Interviewer: What surface does this nanobody cover on its target, a bacterial Imm33 domain-containing immunity protein?
Target: MGSNNYKLKSQDIKELVPSMGYCYASDTITVDGMKVGYMYREIRDDNDDSGWRFLSGTETEEYVEDDTNSMFFEVNVIANYDPAIIPYLKMRVGTELERVEGTDTFQAVEPE
Starting nanobody: EVQLVESGGGLVQAGGSLRLSCVASGIILSEDTMAWYRQPPGNERDWVATIIDGITVYADSVKGRFTVSRDNAKNTLYLQMNSLEPEDTATYYCWDADDQIWGQGTLVTVSS

Backbone model:
Amino acid sequence: MGSNNYKLKSQDIKELVPSMGYCYASDTITVDGMKVGYMYREIRDDNDDSGWRFLSGTETEEYVEDDTNSMFFEVNVIANYDPAIIPYLKMRVGTELERVEGTDTFQAVEPE
Amino acid sequence: EVQLVESGGGLVQAGGSLRLSCVASGIILSEDTMAWYRQPPGNERDWVATIIDGITVYADSVKGRFTVSRDNAKNTLYLQMNSLEPEDTATYYCWDADDQIWGQGTLVTVSS
Repeated sequence: MGSNNYKLKSQDIKELVPSMGYCYASDTITVDGMKVGYMYREIRDDNDDSGWRFLSGTETEEYVEDDTNSMFFEVNVIANYDPAIIPYLKMRVGTELERVEGTDTFQAVEPE
Repeated sequence: EVQLVESGGGLVQAGGSLRLSCVASGIILSEDTMAWYRQPPGNERDWVATIIDGITVYADSVKGRFTVSRDNAKNTLYLQMNSLEPEDTATYYCWDADDQIWGQGTLVTVSS
């Protein structure tokens, strides 16, 4: 579970954002090298949880439901994988964004 | 009323430089996460650079050529663009993440 072959090594991680606590990220990002396609901020599990959750958008429901397919990281680590998320990181709990296809821009998911 | 107004765009030869300004009214920029985006003709708006808590981060396509800075006394965000290429032709937008407000944009045209 925690021994996946991550694309970035710890010595390659730069401080791109101030400490915000941890997040959960799909292995499709950190192991498979896909960009963040979907990001949302939910109520924190504890004081050290930023509330952010990151997916590539390629995951099936079965993939997402299996918690072995994701891991917690410092938010800064995911910012190193995909710096395009950084402008949005201070948005409040309840934020839900999808990447505009072919760009590094995110937009709010339209409510139903 | 909160407004962001970009200026400094224009026609420039390839290899040239240009400085864009984004002046805010109705808010104080000094603590806000701010970003520059650009929209090439006929294409989607795309991320260029972000400033968050004094840290600047750039898209790979502009890294080393573009620099973001902020002048708190003038309530202004800048984008210094050096070594401009025709592919940099776009309307450039300033965005304030905290208030989620876009400027009106300033057109940059880079001729070969």

Designer: It covers a largely hydrophobic helical patch, target P83, A84, I86, P87 and Y88, and loops around L16, K90 and D104. Numbering runs sequentially along each chain, without an antibody scheme. The structures and binding effects, however plausible, are computed rather than measured.

Interviewer: What does A97K do? Binder A97, in CDR3, only grazes target P87.

Designer: It brings a large predicted loss, with no reliable pose. A long, charged lysine may fit poorly here.

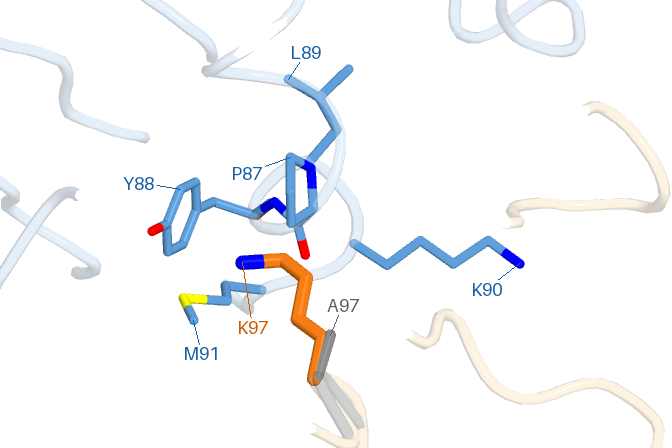
A97K is overlaid on the baseline pose near target P87 and K90, with the old side chain gray, the new orange and target residues blue. Dashes in these pictures mark polar contacts in a single prediction; the text goes by what most predictions agree on, which may be fewer bonds.

Interviewer: And I52P+A97P? Binder I52, in CDR2, rests against target V17, P18, I86 and K90, while A97 grazes P87.

Designer: This variant is predicted to bind far worse and has no dependable placement. Either proline could distort its loop.

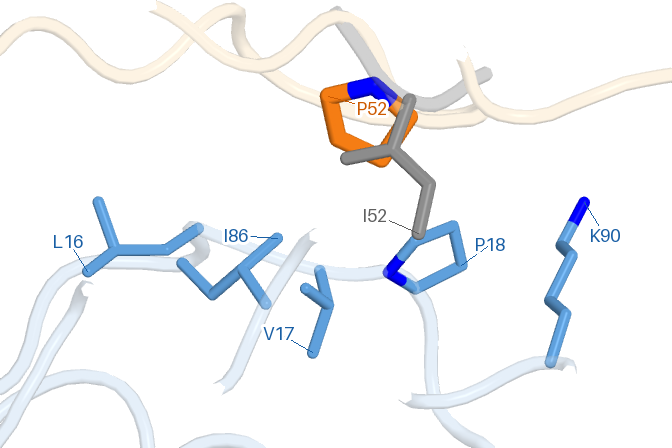
I52P is shown near target V17, P18, I86 and K90.

Interviewer: What about I52V, shortening that same side chain?

Designer: That gives a predicted gain and becomes the baseline. V52 only brushes its neighbours and some CDR2 contacts go, but binder A97 settles against target P87 and binder D98 forms a salt bridge with target K90. The smaller residue may let CDR3 sit closer.

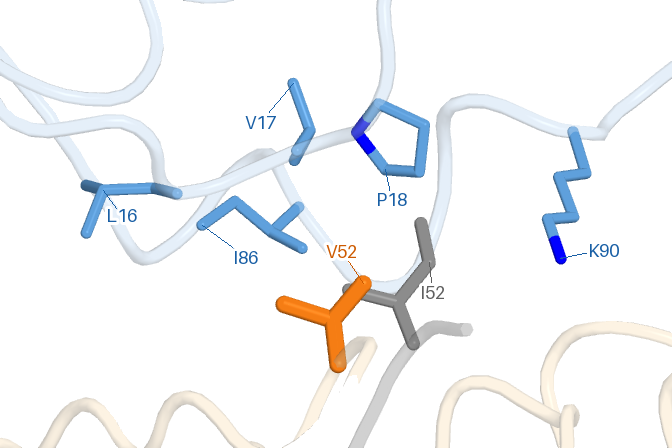
I52V is shown near target L16, V17, P18 and I86.

Interviewer: How does T33Q+I55S fare? Binder T33, in CDR1, skims target I86 and K90; binder I55, in CDR2, contacts target L16.

Designer: The predicted loss is large, and no clear pose emerges. Either mutation could be responsible.

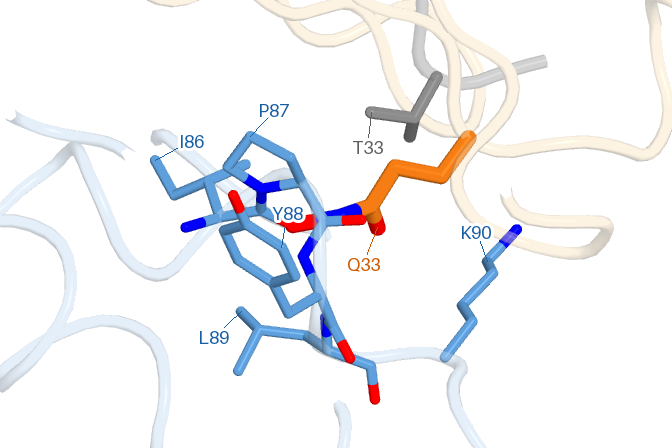
T33Q is shown near target I86, P87 and K90.

Interviewer: And A35P+V57I? Binder A35, in CDR1, meets target P87; binder V57, in CDR2, meets target L16 and P83.

Designer: It is predicted to bind much worse. P35 still meets P87 and I57 trades P83 for I86, but the A97 contact and D98 salt bridge disappear. Proline may disturb the strand, though the effects cannot be separated.

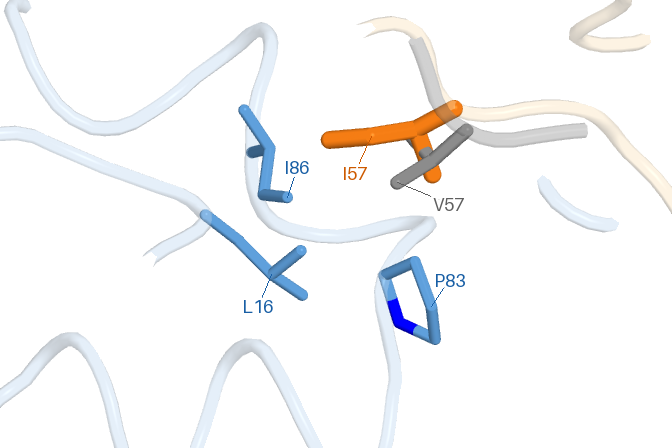
V57I is shown near target L16, P83 and I86.

Interviewer: What happens with D98G, at the CDR3 residue paired with target K90?

Designer: A large predicted loss follows, without a trustworthy pose. Glycine removes the charge and probably loosens the loop.

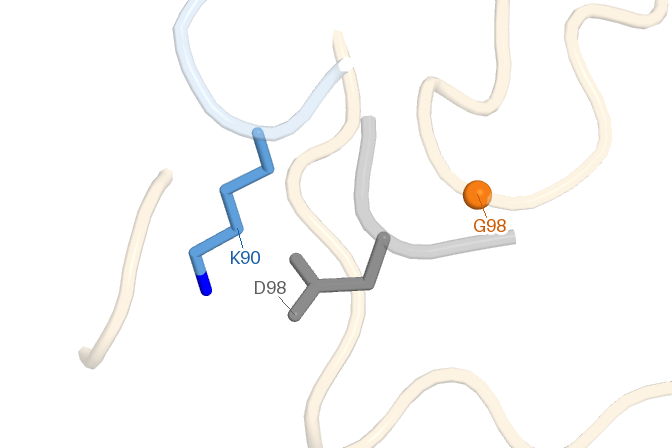
D98G is shown beside target K90.

Interviewer: And I55Y+A97V, where the old residues touch target L16 and P87 respectively?

Designer: The pair is predicted to bind far worse, with no convincing placement. Added bulk at either position could interfere.

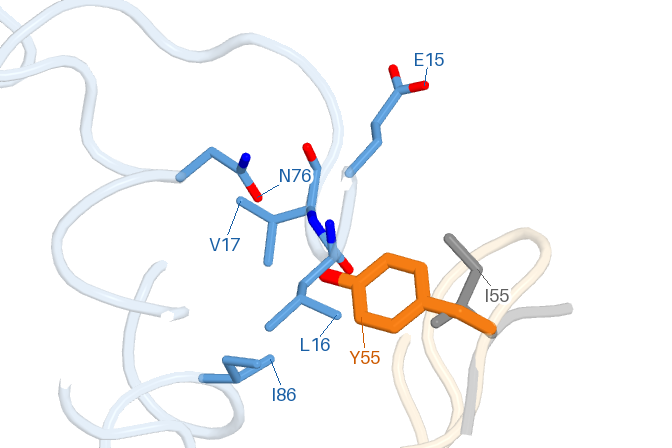
I55Y is overlaid on the baseline pose near target E15, L16 and V17.

Interviewer: What about T50E+D53Y in CDR2? Binder T50 skims target I86 and P87, and binder D53 skims target P18.

Designer: That is a large predicted loss, leaving the pose uncertain. Glutamate may be poorly solvated against that nonpolar patch, but tyrosine could also contribute.

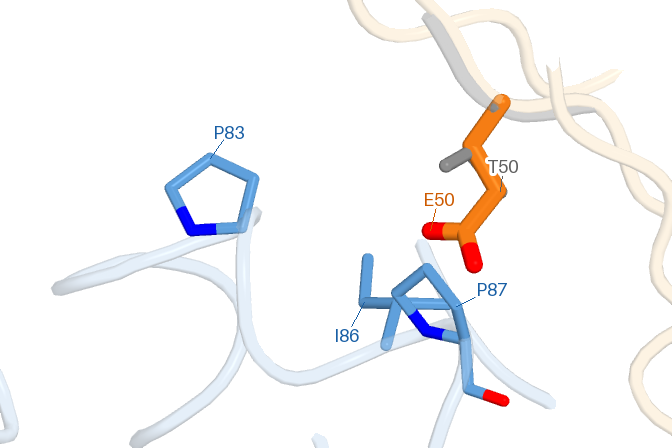
T50E is overlaid on the baseline pose near target P83, I86 and P87.

Interviewer: And V52A+D53I? Both old residues graze target P18, and V52 also brushes L16, V17 and I86.

Designer: This one is predicted to bind worse. Neither new residue holds a contact, and binder A35 leaves target P87. Alanine may be too short, although it is not tested alone.

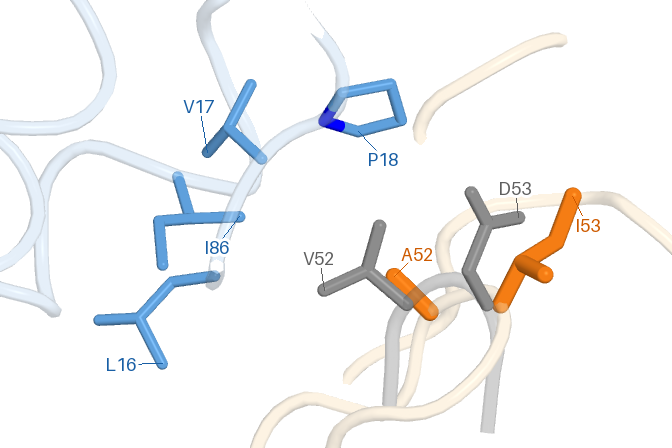
V52A+D53I is shown near target L16, V17, P18 and I86.

Interviewer: How does D98N go, putting an amide at the residue paired with target K90?

Designer: It yields a predicted loss. N98 has no lasting contact, and binder A35 and A97 leave target P87, despite new packing elsewhere. Similar shape apparently cannot replace the charge.

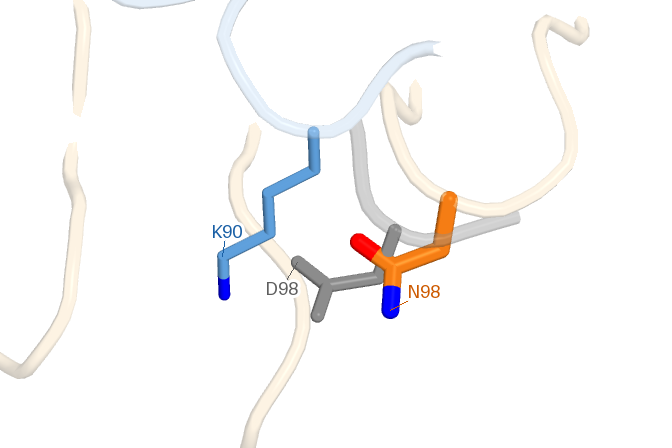
D98N is shown beside target K90.

Interviewer: And A97M, at the alanine now resting on target P87?

Designer: The predicted loss is large. M97 reaches target P87 and K90, but binder Q100 loses target M91. Since lysine also fares badly, this spot probably has little room.

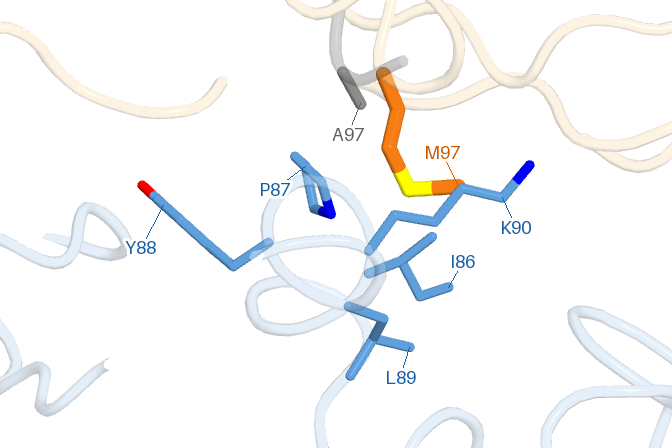
A97M is shown near target P87 and K90.

Interviewer: What does I28D+T33I do in CDR1? Binder I28 has no lasting target contact, and T33 skims target I86 and K90.

Designer: It is predicted to bind better and becomes the baseline. I33 packs against both residues, and binder W95 gains a hydrogen bond to the backbone of target P87. D28 stays off the interface. Better hydrophobic filling is a likely reason, but neither mutation is isolated.

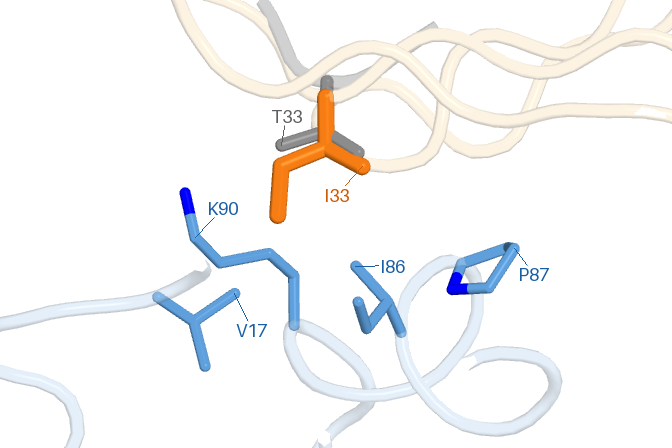
T33I is shown near target I86, P87 and K90.

Interviewer: And A35Y, at the alanine lying against target P87?

Designer: A large predicted loss results, with no reliable pose. The ring probably cannot fit where a methyl group sits.

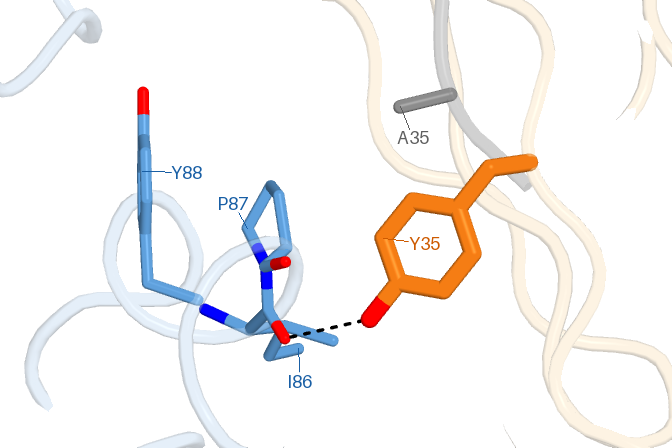
A35Y is shown near target I86, P87 and Y88.

Interviewer: What about D98A, at the salt bridge with target K90?

Designer: It is predicted to bind worse. A98 makes no lasting contact, the W95 hydrogen bond goes, and binder I33 loses target I86. Like glycine and asparagine, alanine lacks the charge that seems to anchor CDR3.

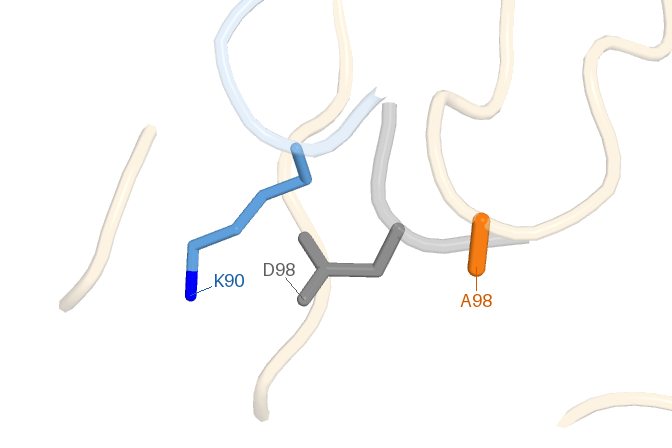
D98A is shown beside target K90.

Interviewer: And I33L, where isoleucine lies against target I86 and K90?

Designer: That gives a large predicted loss. Leucine keeps both contacts and CDR2 gains some, while binder A97 loses target P87. The contacts hardly explain so large a drop; branching near the backbone may matter.

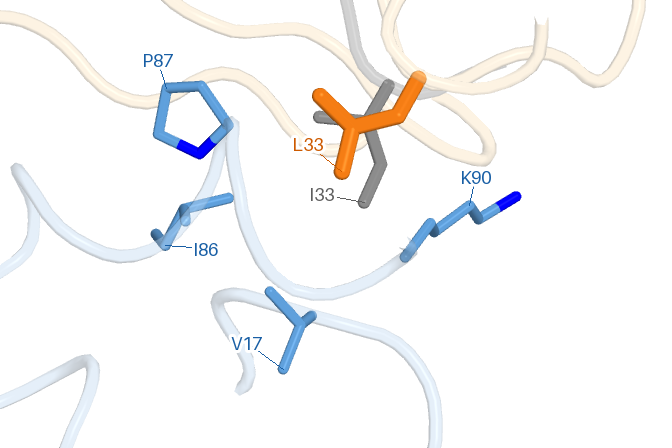
I33L is shown near target I86, P87 and K90.

Interviewer: How does I55R fare? In this baseline, binder I55 only grazes target E15 and L16.

Designer: It produces a predicted gain and is carried forward. R55 hydrogen-bonds to the backbone of target E15, so arginine's reach and polar tip probably suit this edge.

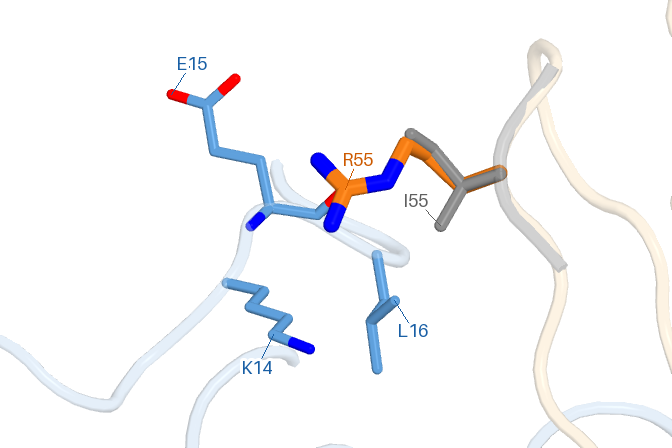
I55R is shown near target K14, E15 and L16.

Interviewer: And T50D, with threonine now against target I86?

Designer: It is predicted to bind far worse, without a dependable pose. As suspected with glutamate, burying an acid against this hydrophobic patch is probably costly.

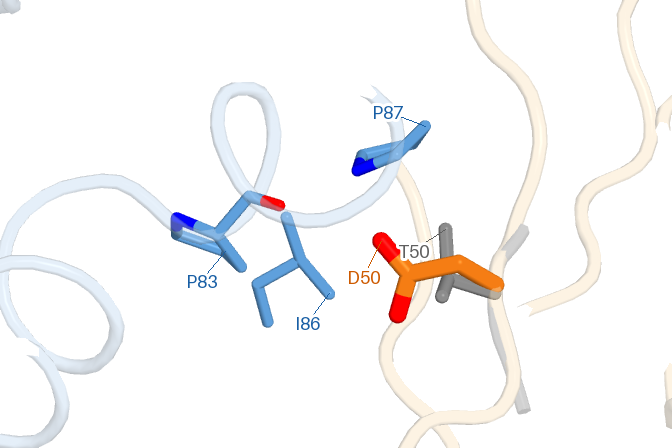
T50D is overlaid on the baseline pose near target P83, I86 and P87.

Interviewer: Which design comes out best overall?

Designer: The one carrying I28D+T33I+I52V+I55R, which has a confidently modelled interface and is predicted to bind far better than the start.
Final nanobody: EVQLVESGGGLVQAGGSLRLSCVASGIDLSEDIMAWYRQPPGNERDWVATIVDGRTVYADSVKGRFTVSRDNAKNTLYLQMNSLEPEDTATYYCWDADDQIWGQGTLVTVSS

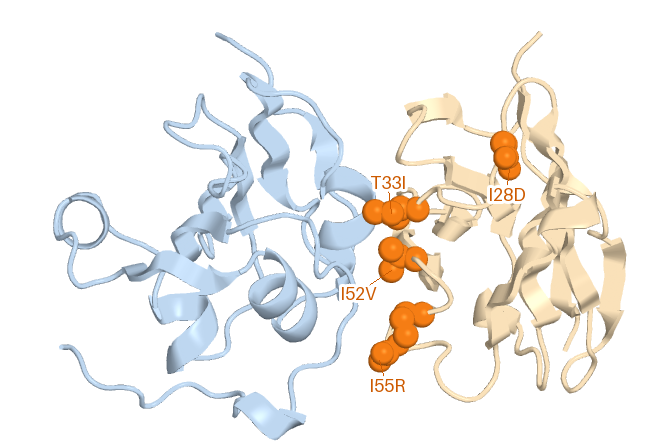
The final complex shows the target in pale blue, the binder in pale orange and the side chains that differ from the start as orange spheres.

Interviewer: What does this target want from a binder?

Designer: The predictions favor a close fit around target I86 and P87: small alanines at binder 35 and 97, isoleucine at 33, threonine at 50 and valine at 52. At the edges, they favor aspartate at binder 98 for target K90 and arginine at 55 for the backbone of target E15. Binder Y37, W95 and framework residues 44 to 47, never varied here, add packing and hydrogen bonds at the helix and the loop around target D104. The predictions disfavor bulk at binder 35 or 97, leucine at 33, an acid at 50 and removal of the charge at 98.